# Mutating a nanobody against a Chloroflexota antibiotic biosynthesis monooxygenase

The surface that the binder covers on this target, an antibiotic biosynthesis monooxygenase from a Chloroflexota bacterium, is made of helical segments and the loops beside them. It mixes nonpolar side chains with a histidine, a lysine and a glutamate. The binder is a nanobody of 120 residues, numbered sequentially along its chain. All structures and outcomes here are computed, and none is measured.

Target sequence: MAAQIVRVWGGFGTNDGVDRYCLEHFSNSVLPHLRSIDGFVEVKVMTRQSLGETEVVVATTWDSIESVKAFAGDDYEKAVVEPIVGQLLSRFDDRVAHFRVAVAASRAAT

Starting binder sequence: QVQLQESGGGLVQAGGSLRLSCAASGSTVSKLDRGWYRQAPGKEREQVAGIYTSGFIYYADSVKGRFTISRDNDTVYLQMNSLKPEDTAVYYCAAGRYLSANGDSPNTYWGQGTQVTVSS

Computed backbone of the complex, before any changes:
Amino acid sequence: MAAQIVRVWGGFGTNDGVDRYCLEHFSNSVLPHLRSIDGFVEVKVMTRQSLGETEVVVATTWDSIESVKAFAGDDYEKAVVEPIVGQLLSRFDDRVAHFRVAVAASRAAT
Amino acid sequence: QVQLQESGGGLVQAGGSLRLSCAASGSTVSKLDRGWYRQAPGKEREQVAGIYTSGFIYYADSVKGRFTISRDNDTVYLQMNSLKPEDTAVYYCAAGRYLSANGDSPNTYWGQGTQVTVSS
């Protein structure tokens, strides 16, 4: 079985812009779209303070690169964002990094 | 399962106006974001306007103040005022759950396009 793929995208903005990205835009538009795609596995949306602004990172996990292409098209390293992102974040990735999962572990099921 | 049909394109002199219409039919069209894209010869397709189910409305910088997108049920309009020769392109209406800035999402429905030509 082929290894899962993690697609990592990020950007920067004010606290308010990033909060609206995560709590409004991501939850209402991005997440339902991701859930509609076969091979989407999970997502973590992560934030931190970085030099006077707030960073956001979106890490999506996929069953395969073909599943990523169902989201992003054949040029899958190109970011696929809705235009509202330009109003919420001051800058963000135009290209998206992809990683093959080499090791994954979680705490044991109880 | 979604069908889109543009109308209202044509030839117009610079400074003139046109109104494009996009009729939509099919299941769940009311739940989709709607937008207008254009492609000029030798250029990449670009989104000129979008009307999102969230209530967000998008305009490209090149058309702000001149173009207005609106929606009446399943029909979406693009009012184009103060047209310039650089607005000459094939205009496409689009619908989808996730309308991206370049129309790169594979899950986008497209119309066949309508030519807009702005003469100087």

At the start, the binder's CDR2 loop lies against the target helix carrying P83, I84 and Q87, while CDR3 reaches from target V30 and H33 across to A70, F71 and the loop from K78 to E82. Every mutation is made in the binder, and each trial is compared with the parent sequence, meaning the best design so far.

## Trial 1: D33->Y, S100->H and P106->Y

Binder D33 in CDR1 sits near the like charge of target E82. In CDR3, S100 grazes target V80, V81 and E82, and P106 rests on target A70 and F71. For these mutations together, the predicted binding verdict is strongly unfavorable.

The variant has no reliable placement on the target. Any relief of charge repulsion is apparently outweighed, perhaps by the bulk of three new rings.

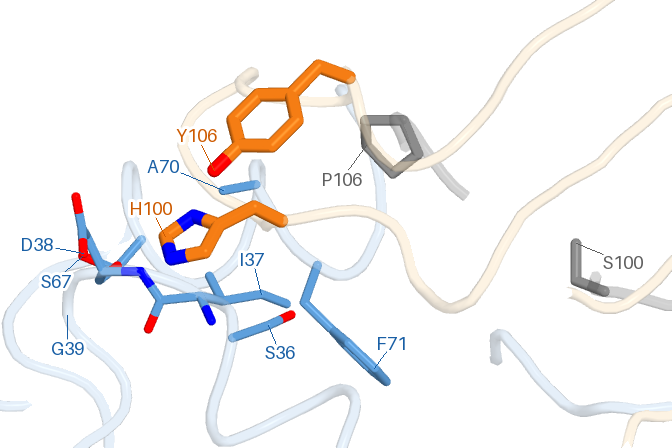
P106->Y and S100->H overlaid on the parent pose near target I37, A70 and F71, with old side chains gray, new ones orange and target residues blue. Only one of the repeated predictions is pictured each time, with dashes for its possible hydrogen bonds; only those that persist from model to model count as bonds in the text.

## Trial 2: F56->L, N102->Y and P106->T

Binder F56 in CDR2 covers target P83, I84 and Q87, N102 in CDR3 just reaches target K78, and P106 meets target A70 and F71. Versus the parent sequence, this variant is predicted to be much the weaker binder.

No dependable complex emerges. Losing either the broad phenyl ring or the rigid proline could be responsible, as could the added tyrosine.

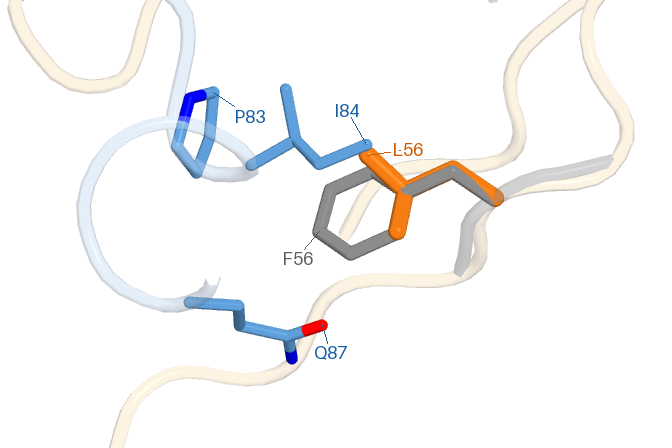
F56->L overlaid on the parent pose beside target P83, I84 and Q87.

## Trial 3: F56->I, L99->R and P106->Y

Binder F56, on the target's P83 helix, and P106, on target A70 and F71, change along with L99, a CDR3 residue brushing target E82 and P83. Relative to the parent sequence, the set is expected to be highly detrimental to binding.

Arginine could in principle pair with target E82, but there is no trustworthy pose to support this. All three trials so far replace P106, which casts suspicion on that change without isolating it.

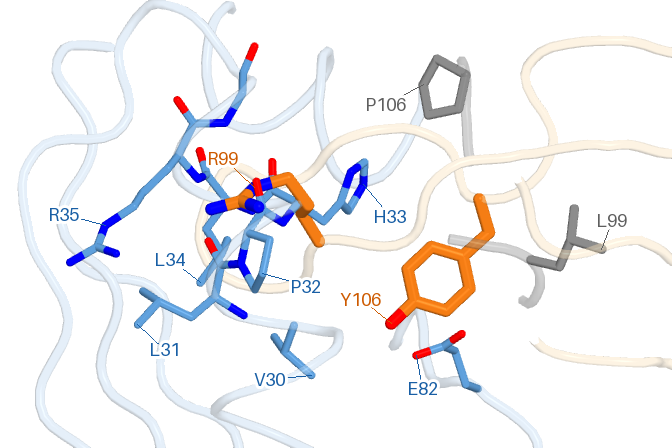
P106->Y and L99->R overlaid on the parent pose, with target V30 through S36 and E82.

## Trial 4: S100->T

Threonine adds a methyl group to binder S100, which only skims target V80, V81 and E82. In silico, S100->T should leave affinity about the same.

T100 sits more snugly against target V80 and V81, and binder P106 reaches target G73, but the backbone hydrogen bond between binder A101 and target V81 is lost. The gains and the loss may cancel, and the mutation is not kept.

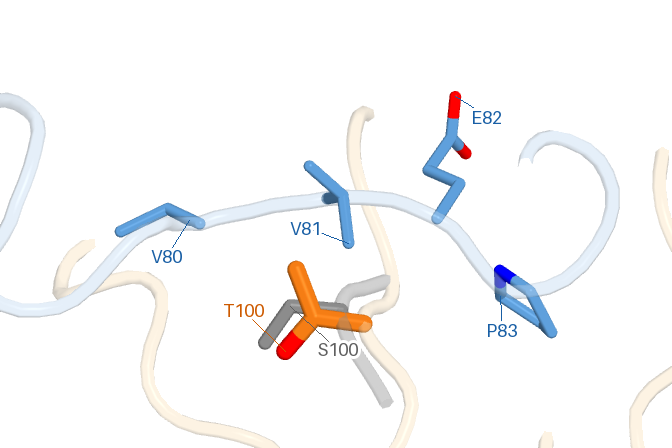
S100->T beside target V80, V81, E82 and P83.

## Trial 5: S100->N

The same serine, at the edge of target V80 to E82, now becomes an amide. Looking at S100->N, the computed binding verdict is strongly unfavorable.

The binder cannot be placed with confidence, so contacts do not explain the result. Asparagine might disturb the local shape of CDR3.

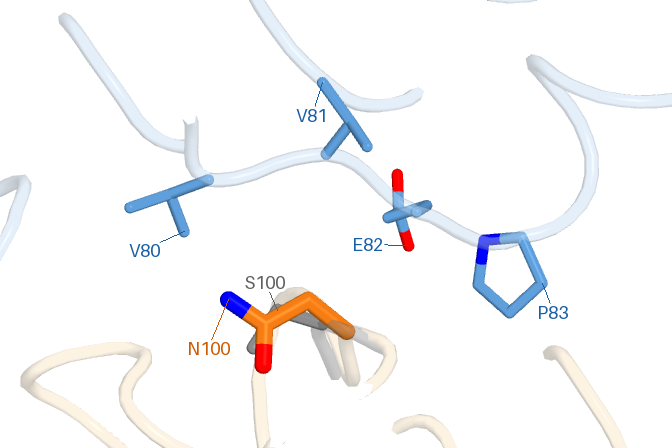
S100->N overlaid on the parent pose beside target V80 through P83.

## Trial 6: R97->T

Binder R97, a long cationic residue early in CDR3, makes only glancing contact with target S29. Versus the parent sequence, the R97->T variant is predicted to be the stronger binder.

T97 hydrogen-bonds to target H33, and binder N107 now does too. Binder Y98 gains contact with target F71, and binder P106 with target G73. The shorter side chain probably lets CDR3 settle closer. R97->T is carried forward.

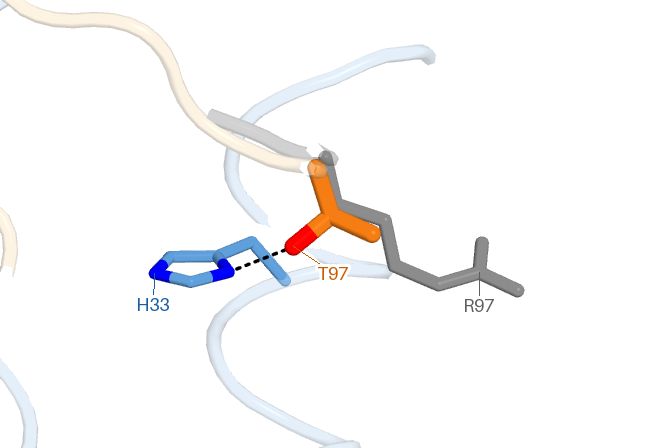
R97->T beside target H33.

## Trial 7: Y98->K

Binder Y98 in CDR3 lies among target V30, H33, F71, V80 and E82 and hydrogen-bonds to the V80 backbone. Relative to the parent sequence, Y98->K is expected to harm binding severely.

No credible pose remains. A flexible, charged chain is probably a poor substitute for a flat ring in this partly nonpolar site, even with a glutamate nearby.

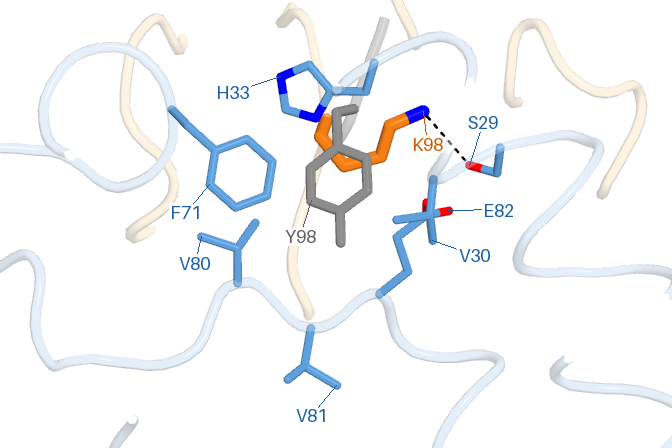
Y98->K among target V30, H33, F71, V80 and E82.

## Trial 8: D33->E, P106->I and N107->H

Binder D33 is near target E82, P106 lies along target A70 to G73, and N107 both touches and hydrogen-bonds to target H33. In silico, these mutations should lower affinity sharply.

The new contacts are uncertain. Glutamate preserves the charge repulsion, isoleucine removes proline's backbone restraint, and histidine may not reproduce the amide's hydrogen bond; any of these could contribute.

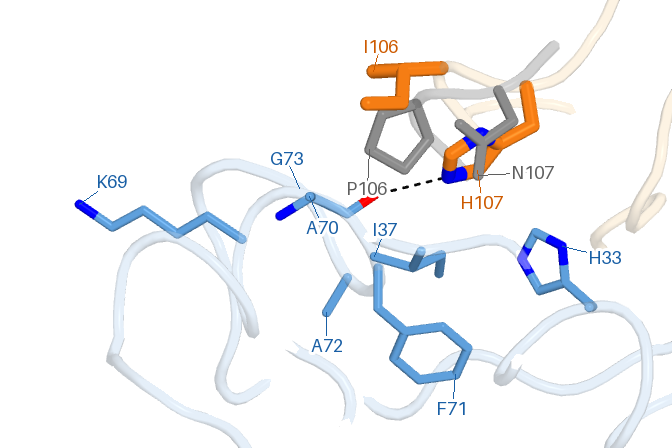
N107->H and P106->I with target H33, I37 and K69 through G73.

## Trial 9: A101->G

Binder A101 in CDR3 forms a backbone-to-backbone hydrogen bond with target V81, and glycine removes only its methyl group. For A101->G, the predicted binding verdict is strongly unfavorable.

The variant finds no well-defined position. Glycine can make the same bond, but its flexibility may make the required loop shape more costly to hold.

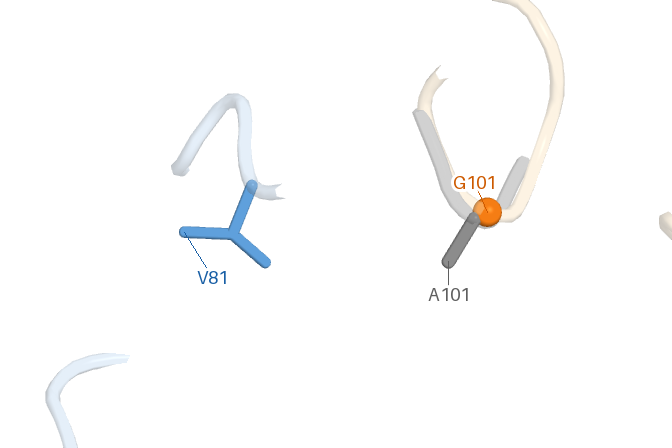
A101->G beside target V81.

## Trial 10: A101->L

The same alanine, bonded through its backbone to target V81, now receives a larger nonpolar side chain. The A101->L variant is modelled as a stronger binder than the parent sequence.

L101 keeps the bond and adds contact with target P83, while binder framework residue E44 gains a salt bridge to target K78. These gains apparently outweigh the loss of T97's hydrogen bond to target H33 and of the contacts from binder Y52 to target E82 and binder P106 to target A72. A101->L joins R97->T in the parent sequence.

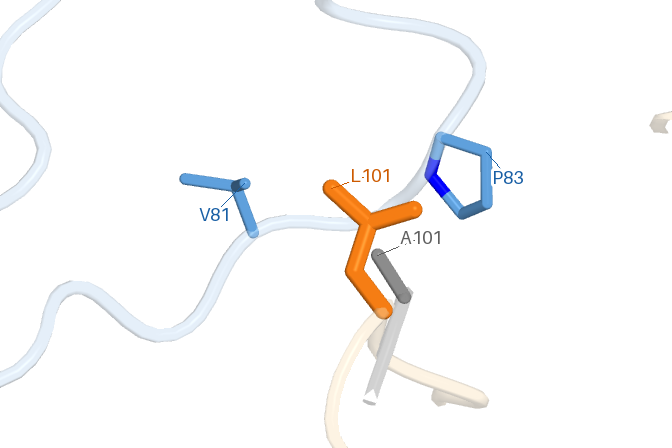
A101->L beside target V81 and P83.

## Trial 11: Y98->Q

Binder Y98 now touches target S29, V30, H33, V80 and E82, still bonding to the V80 backbone. Relative to the parent sequence, Y98->Q is predicted to be very detrimental to binding.

Q98 hydrogen-bonds to target H33 and still touches V80 and E82, but loses S29, V30 and the bond to V80. The binder's E44 salt bridge and L101 backbone bond also disappear. A new polar contact seems unable to replace the ring's packing.

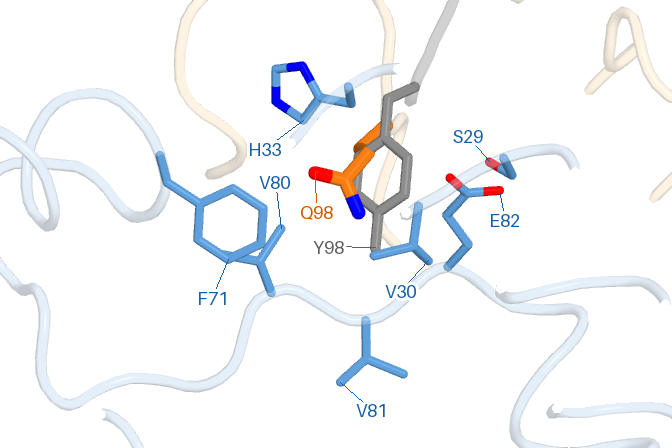
Y98->Q among target S29, V30, H33, V80 and E82.

## Trial 12: Y98->F

Phenylalanine keeps the ring of binder Y98 and removes the hydroxyl from a residue that hydrogen-bonds to target V80. In silico, Y98->F should not appreciably alter affinity.

F98 stays against target S29, V30, H33 and E82, while the bond and contact with V80 go. This suggests that the ring matters more than the hydroxyl. The parent sequence keeps tyrosine.

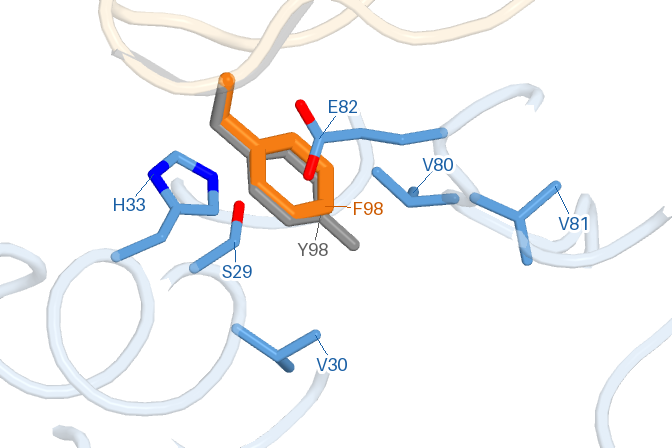
Y98->F among target S29, V30, H33, V80 and E82.

## Trial 13: F56->Y, Y98->M and P106->L

Binder F56 covers target P83, I84 and Q87, Y98 occupies the site between target V30 and E82, and P106 meets target A70 and F71. Taking the three together, the computed binding verdict is strongly unfavorable.

Y56 retains its partners. M98 loses target S29 and the V80 hydrogen bond, and L106 loses target F71, although binder T97 regains its bond to target H33. The losses point toward the CDR3 mutations, without separating them.

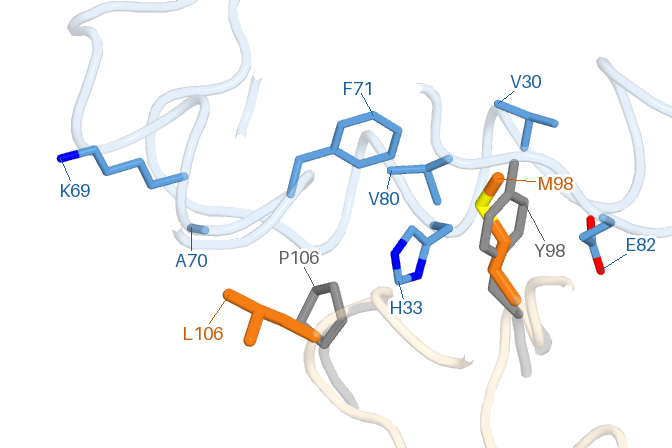
Y98->M and P106->L with target V30, H33, A70, F71 and V80.

## Trial 14: Y52->R

Binder Y52 in CDR2 leans on target P83. Versus the parent sequence, the Y52->R variant is expected to bind far more weakly.

It yields no reliable complex. Aromatic rings stack well against proline, and arginine may forfeit that fit despite the nearby negative charge of target E82.

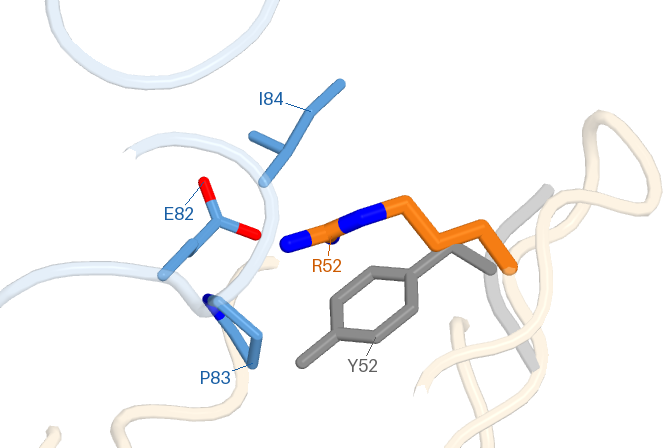
Y52->R overlaid on the parent pose beside target E82, P83 and I84.

## Trial 15: Y98->F, S100->D and L101->M

Binder Y98 touches target S29, V30, H33, V80 and E82, S100 rests on target V80, and L101 engages target V81 and P83. Relative to the parent sequence, the combination is predicted to benefit binding.

F98 gives up target S29 and the V80 hydrogen bond but reaches F71. D100 contacts target V80 and V81, and M101 preserves both of leucine's interactions. Binder N102 and P106 gain contact with target K78 and G73, respectively.

The whole loop may fit more closely, but no single mutation can take the credit. The contacts do not explain why aspartate is accepted when the similarly sized asparagine, in an earlier parent sequence, is not. All three mutations are carried forward.

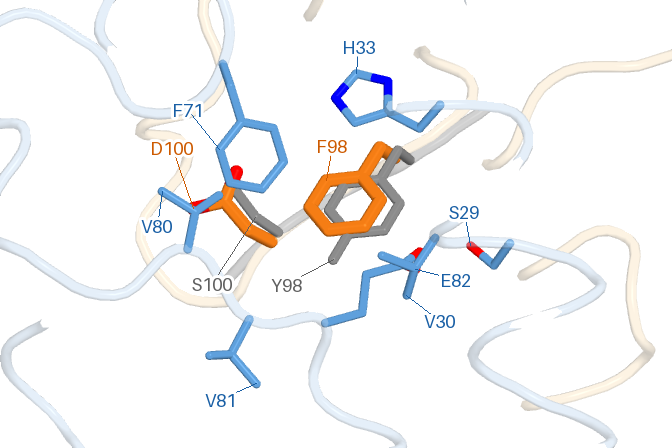
Y98->F and S100->D with target V30, H33, F71, V80, V81 and E82.

## Trial 16: F56->K, Y58->G and F98->G

Binder F56 and Y58 in CDR2 share target P83, with F56 extending to I84 and Q87, while F98 lies among target V30, H33, F71, V80 and E82. In silico, these mutations should greatly lower affinity.

No convincing pose is found. Removing three rings probably strips nonpolar contact from both loops at once.

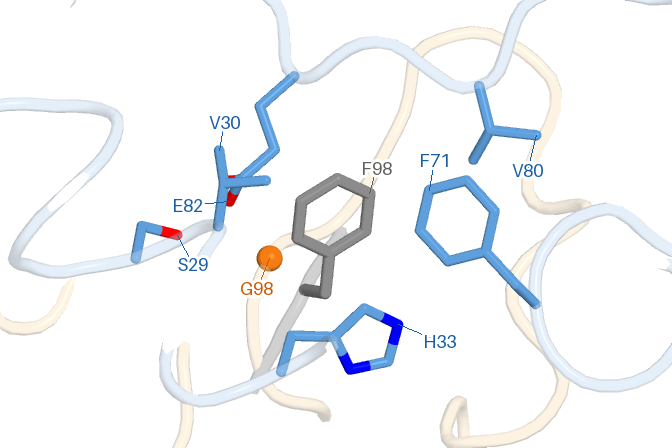
F98->G overlaid on the parent pose among target V30, H33, F71, V80 and E82.

## Trial 17: F56->S

Here binder F56, lying across target P83, I84 and Q87, changes alone. Looking at F56->S, the predicted binding verdict is strongly unfavorable.

The binder's placement becomes uncertain. A small polar serine presumably cannot cover the helix surface as the phenyl ring does.

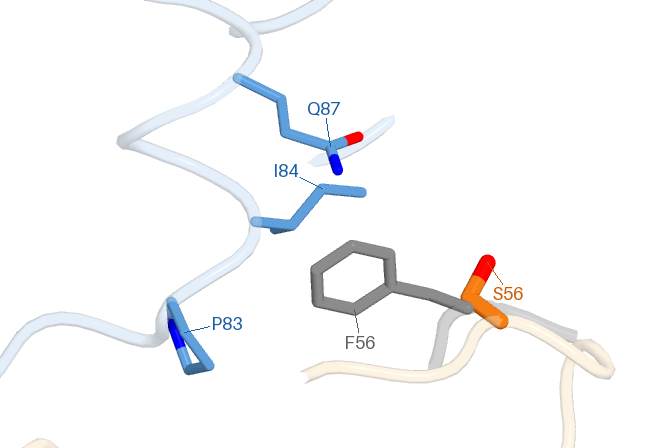
F56->S overlaid on the parent pose beside target P83, I84 and Q87.

## Trial 18: Y52->E, F98->Y and L99->E

Binder Y52 rests on target P83, F98 fills the site around target V30 and H33, and L99 lightly touches target E82 and P83. Versus the parent sequence, this variant is modelled as much the weaker binder.

Its contacts cannot be assigned reliably. Tyrosine at position 98 is tolerated in earlier designs, so the likelier cause is the two glutamates, which may be repelled by target E82.

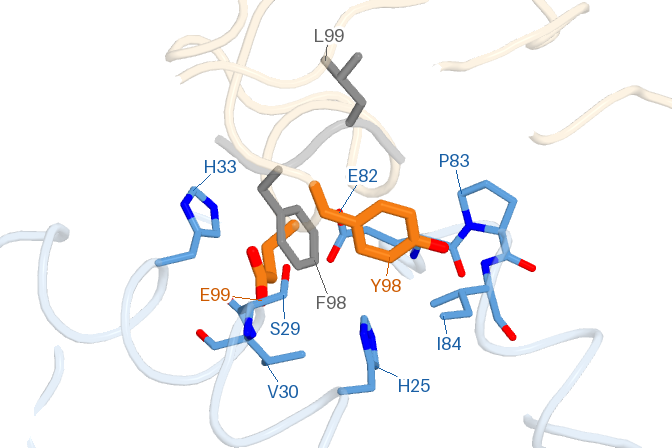
F98->Y and L99->E overlaid on the parent pose with target V30, H33, E82 and P83.

## Trial 19: Y52->H

Binder Y52, against target P83, becomes a smaller and more polar ring. Relative to the parent sequence, Y52->H is expected to be highly detrimental to binding.

H52 only grazes target S29 and E82. Binder F56, N102 and P106 lose target P83, K78 and F71, respectively, while binder Q47 meets target P83 and binder N107 bonds to the backbone of target A70. Such widespread change suggests that tyrosine helps set the binder's orientation.

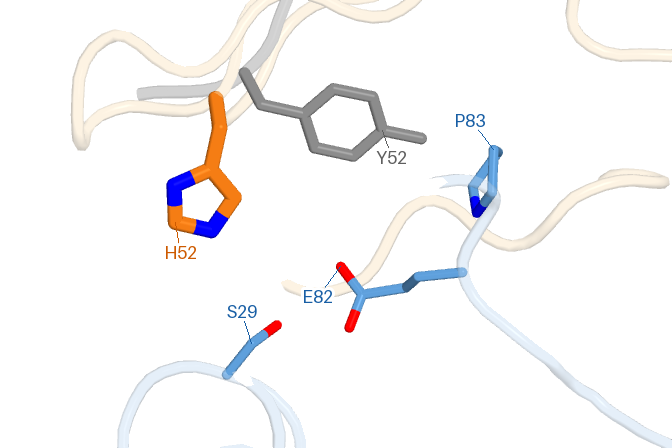
Y52->H with target S29, E82 and P83.

## The final design

The best design comes from trial 15 and carries R97->T, Y98->F, S100->D and A101->M, the last by way of leucine. It is predicted to bind far better than the start, with a confidently modelled interface.

Final binder sequence: QVQLQESGGGLVQAGGSLRLSCAASGSTVSKLDRGWYRQAPGKEREQVAGIYTSGFIYYADSVKGRFTISRDNDTVYLQMNSLKPEDTAVYYCAAGTFLDMNGDSPNTYWGQGTQVTVSS

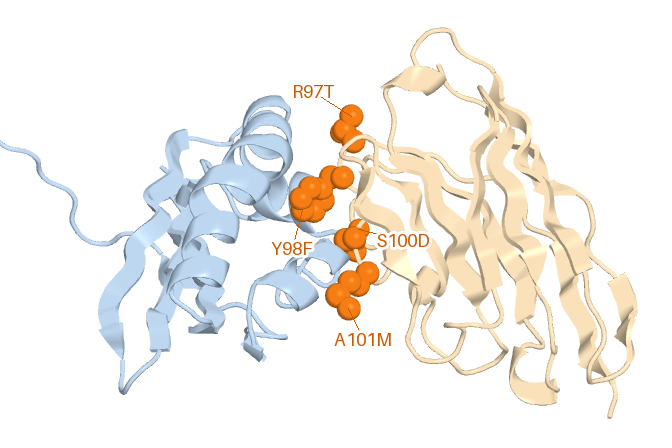
The whole final complex, with the target pale blue, the binder pale orange and side chains that differ from the start as orange spheres.

## What this target wants from a binder

The predictions favor aromatic rings at two sites. One is binder position 98, where phenylalanine or tyrosine fits among target V30, H33, F71, V80 and E82. The other is the target's P83 helix, covered by binder Y52, F56 and Y58, although Y58 is never tested alone.

Within CDR3, they favor threonine over arginine at position 97, and leucine or methionine at 101, touching target P83 while the backbone bonds to target V81. Position 100 accepts serine, threonine or, in the final combination, aspartate. Binder E44 and D104 form salt bridges with target K78, and binder N107 rests on target H33. Proline at binder position 106 appears worth keeping against target A70 and F71, though it is only ever replaced alongside other mutations.

The predictions disfavor nonaromatic residues at binder position 98, glycine at 101, asparagine at 100, serine at 56, and arginine or histidine at 52. In particular, trading a well-packed ring for a positive charge near target E82 lowers predicted binding.